# Minibinder edits against an Apea-like HEPN domain-containing protein

The target was a bacterial Apea-like HEPN domain-containing protein.

Target sequence: MSEINTVELWARRDSLENEAASLLGHMLFEFSRLDVNLGLCLVWVDGGARIESQTKAVQALNLKAKLDELARHVTAKLPSGSKRRRAYESWIERTNSVRQQRNNLVHGRWGVEAHKNKVVNVLGLPTSNAQQVIEYTLEELAEVNKELRELLRELSRLMDHWPL

Starting binder sequence: SMTEKEKKKEIKKLAKKQKKVAKKMLAANGGEGKDIVDNFSEALDDVVANPGDEEAVKRLNKAQFNLMFNLGMPGLGEMLALFKKLQRVLQ

This is the structural model for those sequences.
Amino acid sequence: MSEINTVELWARRDSLENEAASLLGHMLFEFSRLDVNLGLCLVWVDGGARIESQTKAVQALNLKAKLDELARHVTAKLPSGSKRRRAYESWIERTNSVRQQRNNLVHGRWGVEAHKNKVVNVLGLPTSNAQQVIEYTLEELAEVNKELRELLRELSRLMDHWPL
Amino acid sequence: SMTEKEKKKEIKKLAKKQKKVAKKMLAANGGEGKDIVDNFSEALDDVVANPGDEEAVKRLNKAQFNLMFNLGMPGLGEMLALFKKLQRVLQ
Repeated sequence: MSEINTVELWARRDSLENEAASLLGHMLFEFSRLDVNLGLCLVWVDGGARIESQTKAVQALNLKAKLDELARHVTAKLPSGSKRRRAYESWIERTNSVRQQRNNLVHGRWGVEAHKNKVVNVLGLPTSNAQQVIEYTLEELAEVNKELRELLRELSRLMDHWPL
Repeated sequence: SMTEKEKKKEIKKLAKKQKKVAKKMLAANGGEGKDIVDNFSEALDDVVANPGDEEAVKRLNKAQFNLMFNLGMPGLGEMLALFKKLQRVLQ
């Protein structure tokens, strides 16, 4: 009969926490770059004809509001059912999904479940009946970062091929 | 109001400053994005050579966006200030 000893379990906990912290830290970098670059896309609509006024309008927007503004431009400027409109709408939907995932990831209290090889994020106060516990593998956290990098790359392609 | 000679001289002056800022942005980005900076520099040269060419101005605007999208934050404010000045002269 084989059992994981206390030293091995402690080493797993430490390694798991360090790697999760690295993935969460990289996620903040990726998310902030996506947020800023979406803002630049909105400022540069119509070939950059209105940069000063667009900057004032865009600078106060959070990511959700920037996505709503992008959707407004897409709806107003691209034909219903067109390939380019569907590509932008798909990108907006994917970005909204990762935005919601990021909201969960930046809030709450992080811990480690070494025996499950997972990290855990606890949302809400420990005294609350509505406390939410969300478990993640390191692979699941890495997939968030991969999606953020892909979304940034695709935003660049969309703006290059089908500028708004 | 500026004469055509004065406009061309000012455009050349602004373009030189923008090239310097773009090189600083490239260096701050660890040398990554040289193709984007080179394309931006070429677009500036095209506008300096022919300021009335609407297609050259459109290419510069796109190159400016690509520079800022890909190279990021160091030098951003200075580059935007120069871009705004250049656009006013090109009007």

All structures and binding outcomes here were computed, with no affinity measurements behind them.

## Round 1: K84I

K84I, in binder helix 4, ranked better than the starting sequence. K84 had rested against target E52 and formed a salt bridge with it; isoleucine kept the contact without the charge. That charge pair was apparently dispensable, and a branched nonpolar side chain may have fitted this surface better. The edit was carried forward into the parent sequence.

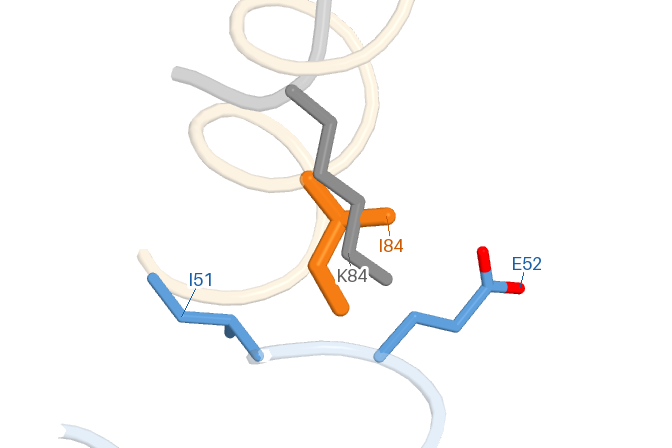
K84I beside target I51 and E52, with the old side chain gray, the new one orange and target residues blue. Here and below, any dashes link polar atoms that lie close in one sampled model; the discussion ignores those that don't recur across predictions.

## Round 2: F69D and F83N

Together, F69D and F83N ranked far worse than the parent sequence. F69, in binder helix 3, had nestled among target N37, C41, L152, L155 and S156, while F83, in helix 4, had met target W44 and I51. The variant could not be placed reliably. Trading aromatic rings for small polar groups probably removed hydrophobic packing, though neither edit was isolated.

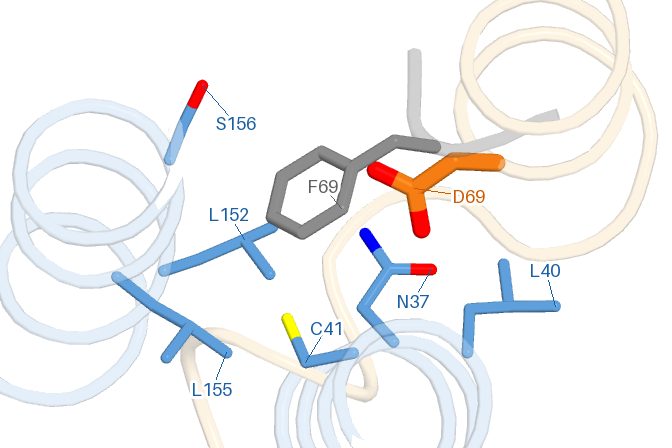
F69D laid onto the earlier design's pose, near target N37, C41, L152, L155 and S156.

## Round 3: L80H and I84N

The predicted effect of L80H with I84N was strongly negative. In binder helix 4, L80 had only grazed target W44 and I51, and I84 had leaned on target E52. No dependable binding geometry emerged afterward. Greater polarity may have suited this face poorly, but the cost could not be divided between the edits.

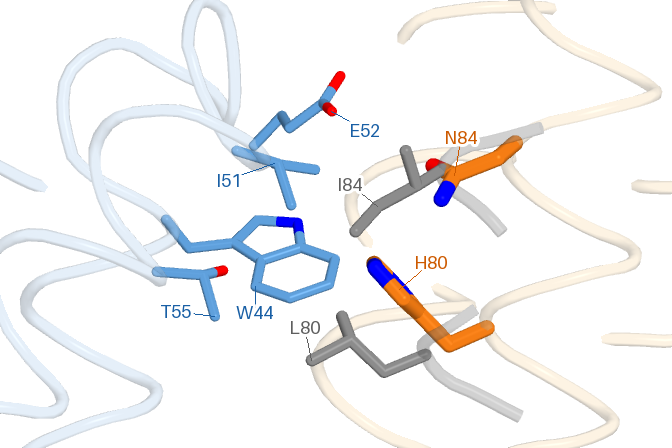
L80H and I84N with target W44, I51, E52 and T55.

## Round 4: F69K

F69K alone was predicted to weaken binding greatly. It removed the ring lying against target C41, L152 and L155, and the binder's placement became uncertain. With the earlier aspartate variant, this suggested that the largely nonpolar patch accommodated neither charge well.

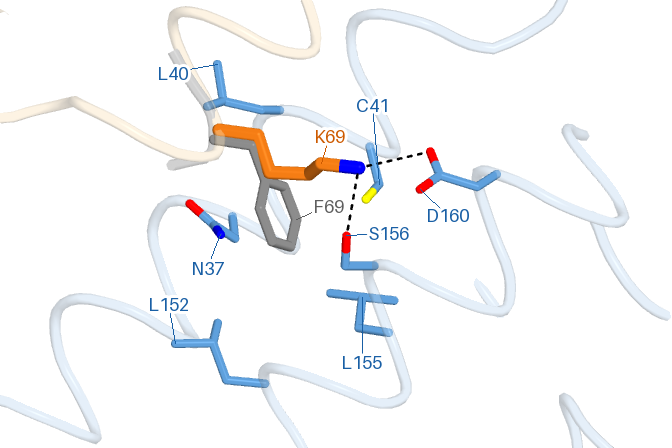
F69K with target N37, L40, C41, L152, L155, S156 and D160.

## Round 5: N66K and M68L

N66K and M68L, both in binder helix 3, ranked far better. N66 had lacked a consistent partner, whereas the longer, positively charged lysine formed a salt bridge with target D160. L68 covered target L40 and W44 as methionine had, with a less flexible side chain. Elsewhere, binder L80 settled against target W44, and binder Q87 against target I51. The salt bridge was a plausible contributor, but neither edit could be credited alone. Both entered the parent sequence.

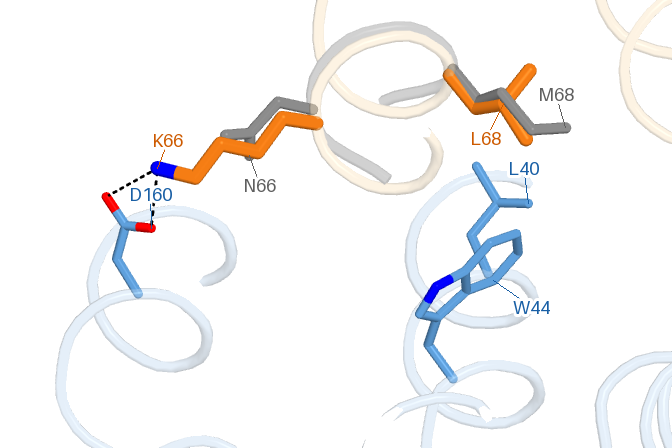
M68L and N66K with target L40, W44 and D160.

## Round 6: F65M and L80W

Combining F65M with L80W had a large negative predicted effect. F65, in binder helix 3, had spanned target L40, C41, W44 and M159, and L80 had also met that tryptophan. The variant had no trustworthy bound arrangement. Losing the flat ring at 65, crowding at 80, or both could have been responsible.

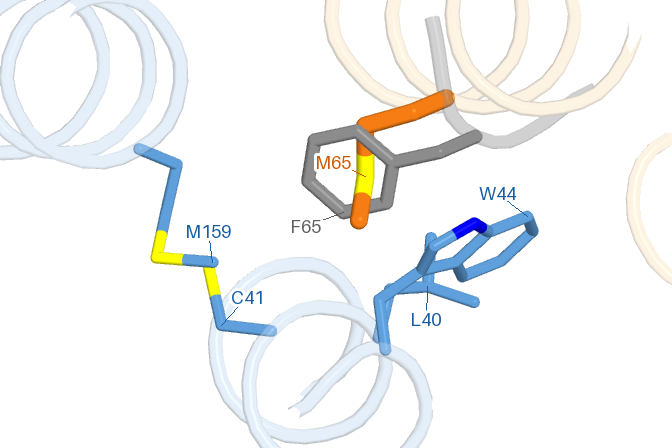
F65M with target L40, C41, W44 and M159.

## Round 7: L68M and Q87R

L68M with Q87R ranked worse than the parent sequence. The restored methionine touched target L40 and W44 just as leucine had. In binder helix 4, R87 retained glutamine's contact with target I51 and added hydrogen bonds to the backbone of target loop residues G48 and A49. These contacts did not explain the decline.

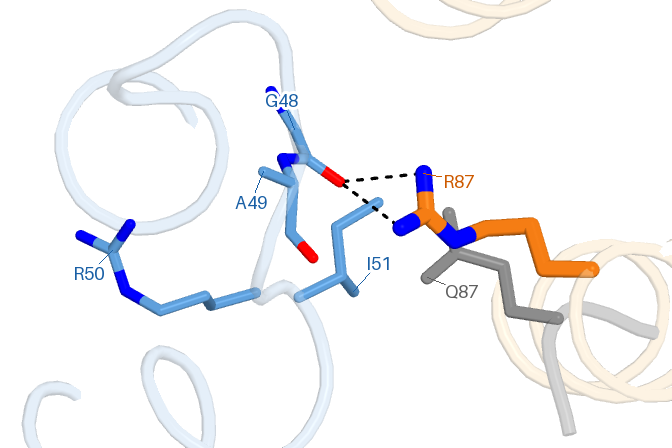
Q87R with target G48, A49, R50 and I51.

## Round 8: N61V and F69Q

N61V and F69Q were predicted to weaken binding sharply. Position 61, in binder helix 3, kept its backbone hydrogen bond to target W44. Q69 hydrogen-bonded to target S156 but gave up phenylalanine's broad packing and its backbone bond to target N37. Binder Q64, F65 and F83 also lost contact with target W44, M159 and I51, respectively, although binder Q87 gained a bond to the target I51 backbone. The missing ring seemed the likelier cause, without ruling out N61V.

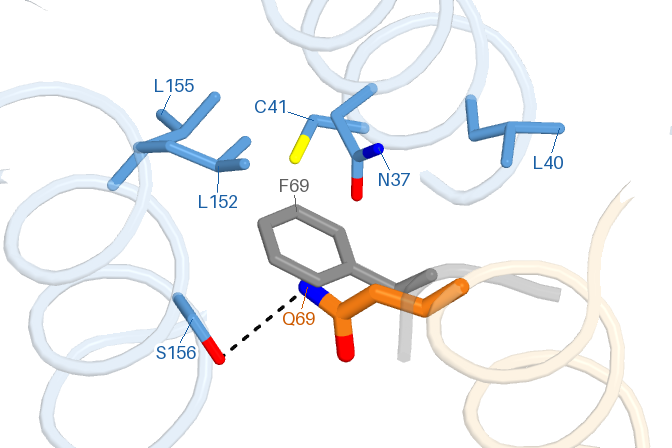
F69Q with target N37, L40, C41, L152, L155 and S156.

## Round 9: F83A

The predicted effect of F83A was strongly positive. Phenylalanine had pressed against target W44 and I51, whereas alanine only brushed I51. Meanwhile, binder Q87 gained a hydrogen bond to the backbone of target I51. The bulky ring may have kept helix 4 from seating well, so that removing it outweighed the lost packing. A83 became part of the parent sequence.

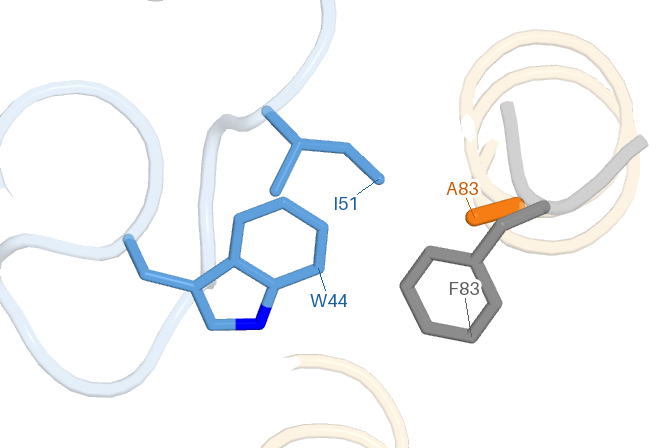
F83A with target W44 and I51.

## Round 10: F65M and I84H

F65M paired with I84H ranked far worse. M65 still reached target W44 and M159 but no longer L40 or C41, and binder F69 lost target L152. H84 preserved isoleucine's contacts with target I51 and E52, adding packing and a hydrogen bond to T55. Binder N61 also met target G47, and binder K62 formed a salt bridge with target D160. These additions apparently could not offset thinner hydrophobic packing, although histidine may have carried its own cost.

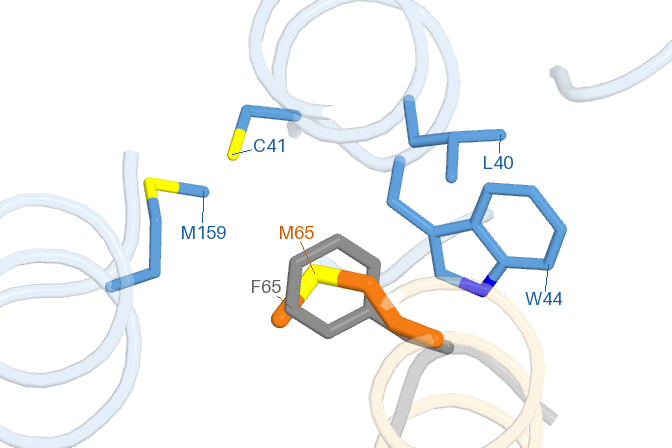
F65M beside target L40, C41, W44 and M159.

## Round 11: Q87Y and Q91M

Q87Y and Q91M together were predicted to weaken binding substantially. Tyrosine stayed against target I51 but lacked glutamine's hydrogen bonds to the target backbone at G48 and I51. At the binder's C-terminus, Q91 had skimmed target A49, and M91 found no lasting contact. Binder N61 gained a hydrogen bond to target W44. The bonds lost at 87 offered the most plausible explanation, though the edits were not separated.

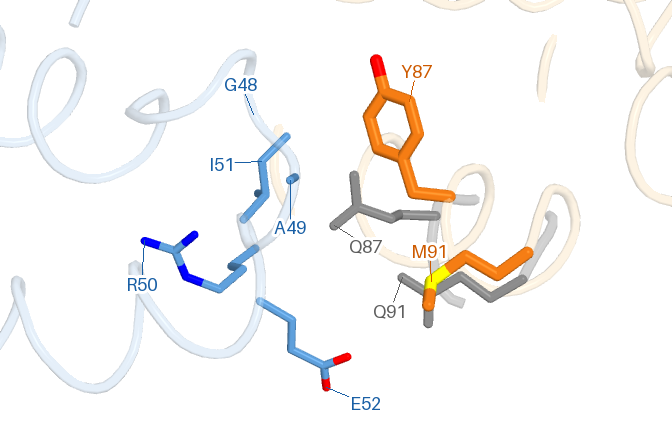
Q87Y and Q91M with target G48, A49, R50, I51 and E52.

## Round 12: F65I

On its own, F65I ranked far worse. Isoleucine maintained contact with target L40 and W44 but missed C41 and M159. Binder K66 lost its salt bridge to target D160, and binder F69 lost its backbone bond to target N37 and its packing against L152, while binder N61 picked up target G48. Hydrophobicity alone seemed insufficient here; the ring's reach and shape probably helped seat its neighbors too.

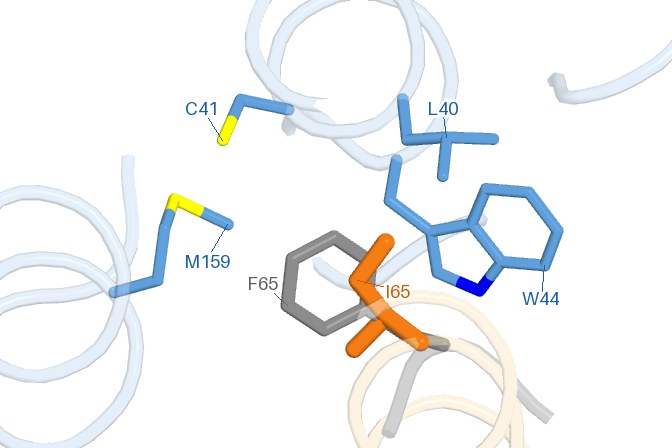
F65I with target L40, C41, W44 and M159.

## Round 13: Q87G

Q87G had a negative predicted effect. Removing the side chain eliminated the hydrogen bonds to target G48 and I51, and neither binder position 87 nor I84 remained against I51. Those losses probably explained the decline, perhaps together with glycine's tendency to destabilize helices.

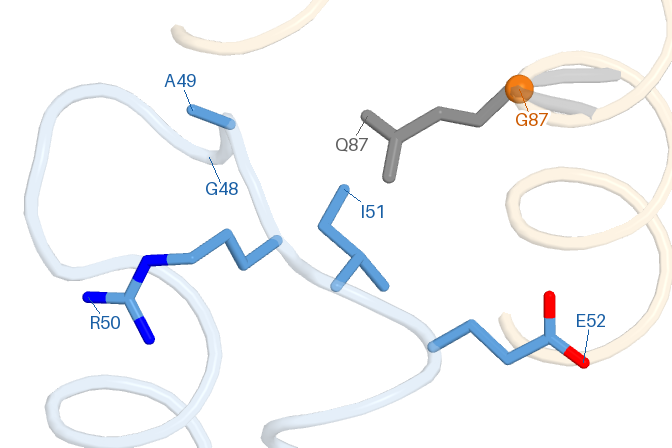
Q87G with target G48, A49, R50, I51 and E52.

## Round 14: G77Y

G77Y, in binder helix 4, left the ranking essentially unchanged. Glycine had made no persistent contact, and tyrosine only just reached target V36. The position appeared too peripheral for the added ring to matter, and the parent sequence retained G77.

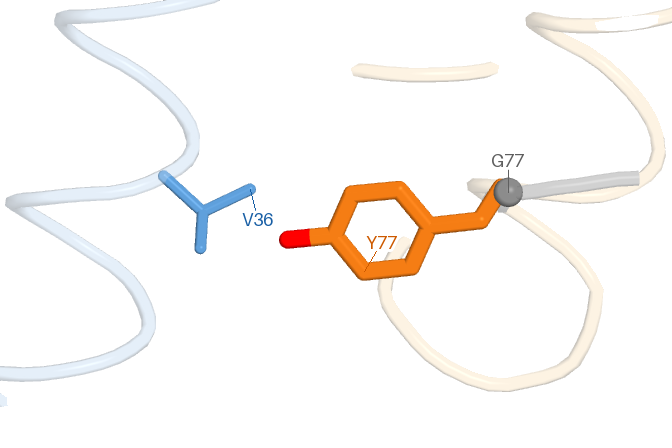
G77Y with target V36.

## Round 15: F65Q and F69S

F65Q with F69S ranked worse. Of the former ring contacts, Q65 retained only target W44, while S69 kept just the backbone hydrogen bond to target N37. Binder M73 newly lay against target R33 and V36. That may have partly compensated, but the contacts did not fully explain why replacing both rings cost less than F65I or F69K had.

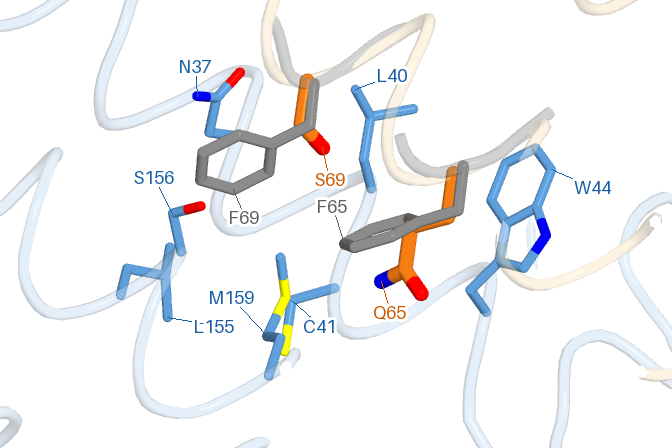
F69S and F65Q with target N37, L40, C41, W44, L155, S156 and M159.

## Round 16: Q87M

Q87M was predicted to weaken binding greatly. Methionine, similar to glutamine in length but lacking its amide, could not donate hydrogen bonds to the target backbone at G48 and I51, and made only glancing contact with I51. A nonpolar group beside those polar backbone atoms may have been costlier than the gap left by glycine.

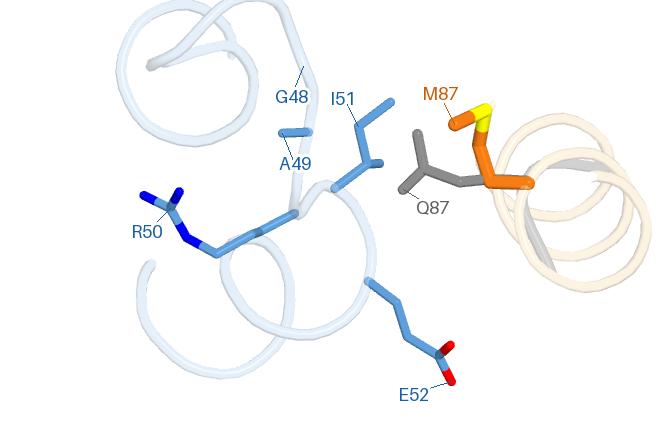
Q87M with target G48, A49, R50, I51 and E52.

## The final design: N66K, M68L, F83A and K84I

The best design was the parent sequence established in round 9. It ranked far better than the start, and its interface was predicted with confidence.

Final binder sequence: SMTEKEKKKEIKKLAKKQKKVAKKMLAANGGEGKDIVDNFSEALDDVVANPGDEEAVKRLNKAQFKLLFNLGMPGLGEMLALAIKLQRVLQ

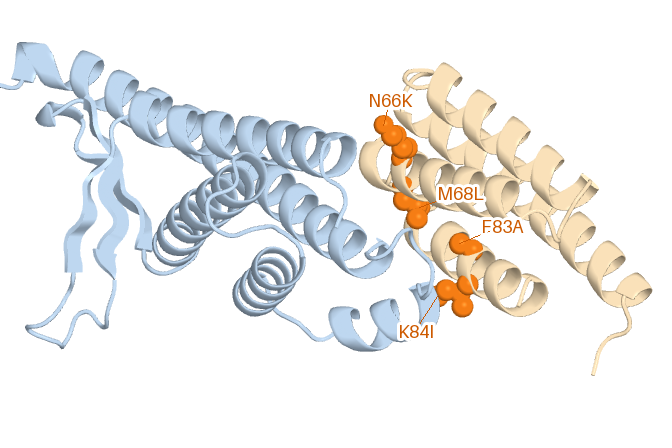
The whole final complex, with the target pale blue, the binder pale orange and side chains differing from the start as orange spheres.

## What the predictions favored

On binder helix 3, the predictions favored phenylalanine at 65, against target L40, C41, W44 and M159, and at 69, against target N37, C41, L152, L155 and S156. Lysine at 66, facing target D160, and leucine at 68, over target L40 and W44, were favored as a pair. Binder N61 and Q64 also engaged target W44, though neither was varied alone.

On binder helix 4, they favored a small alanine at 83, nonpolar isoleucine at 84 against target I51 and E52, and glutamine at 87 to hydrogen-bond with the target backbone. Binder L80 remained against target W44, and binder R88, never edited, paired with target E52.

The predictions argued against charged or polar residues at 69, nonaromatic replacements at 65, phenylalanine's bulk at 83 and losing the amide at 87. Added polar contacts did not rescue any variant that gave up the ring at 65 or 69.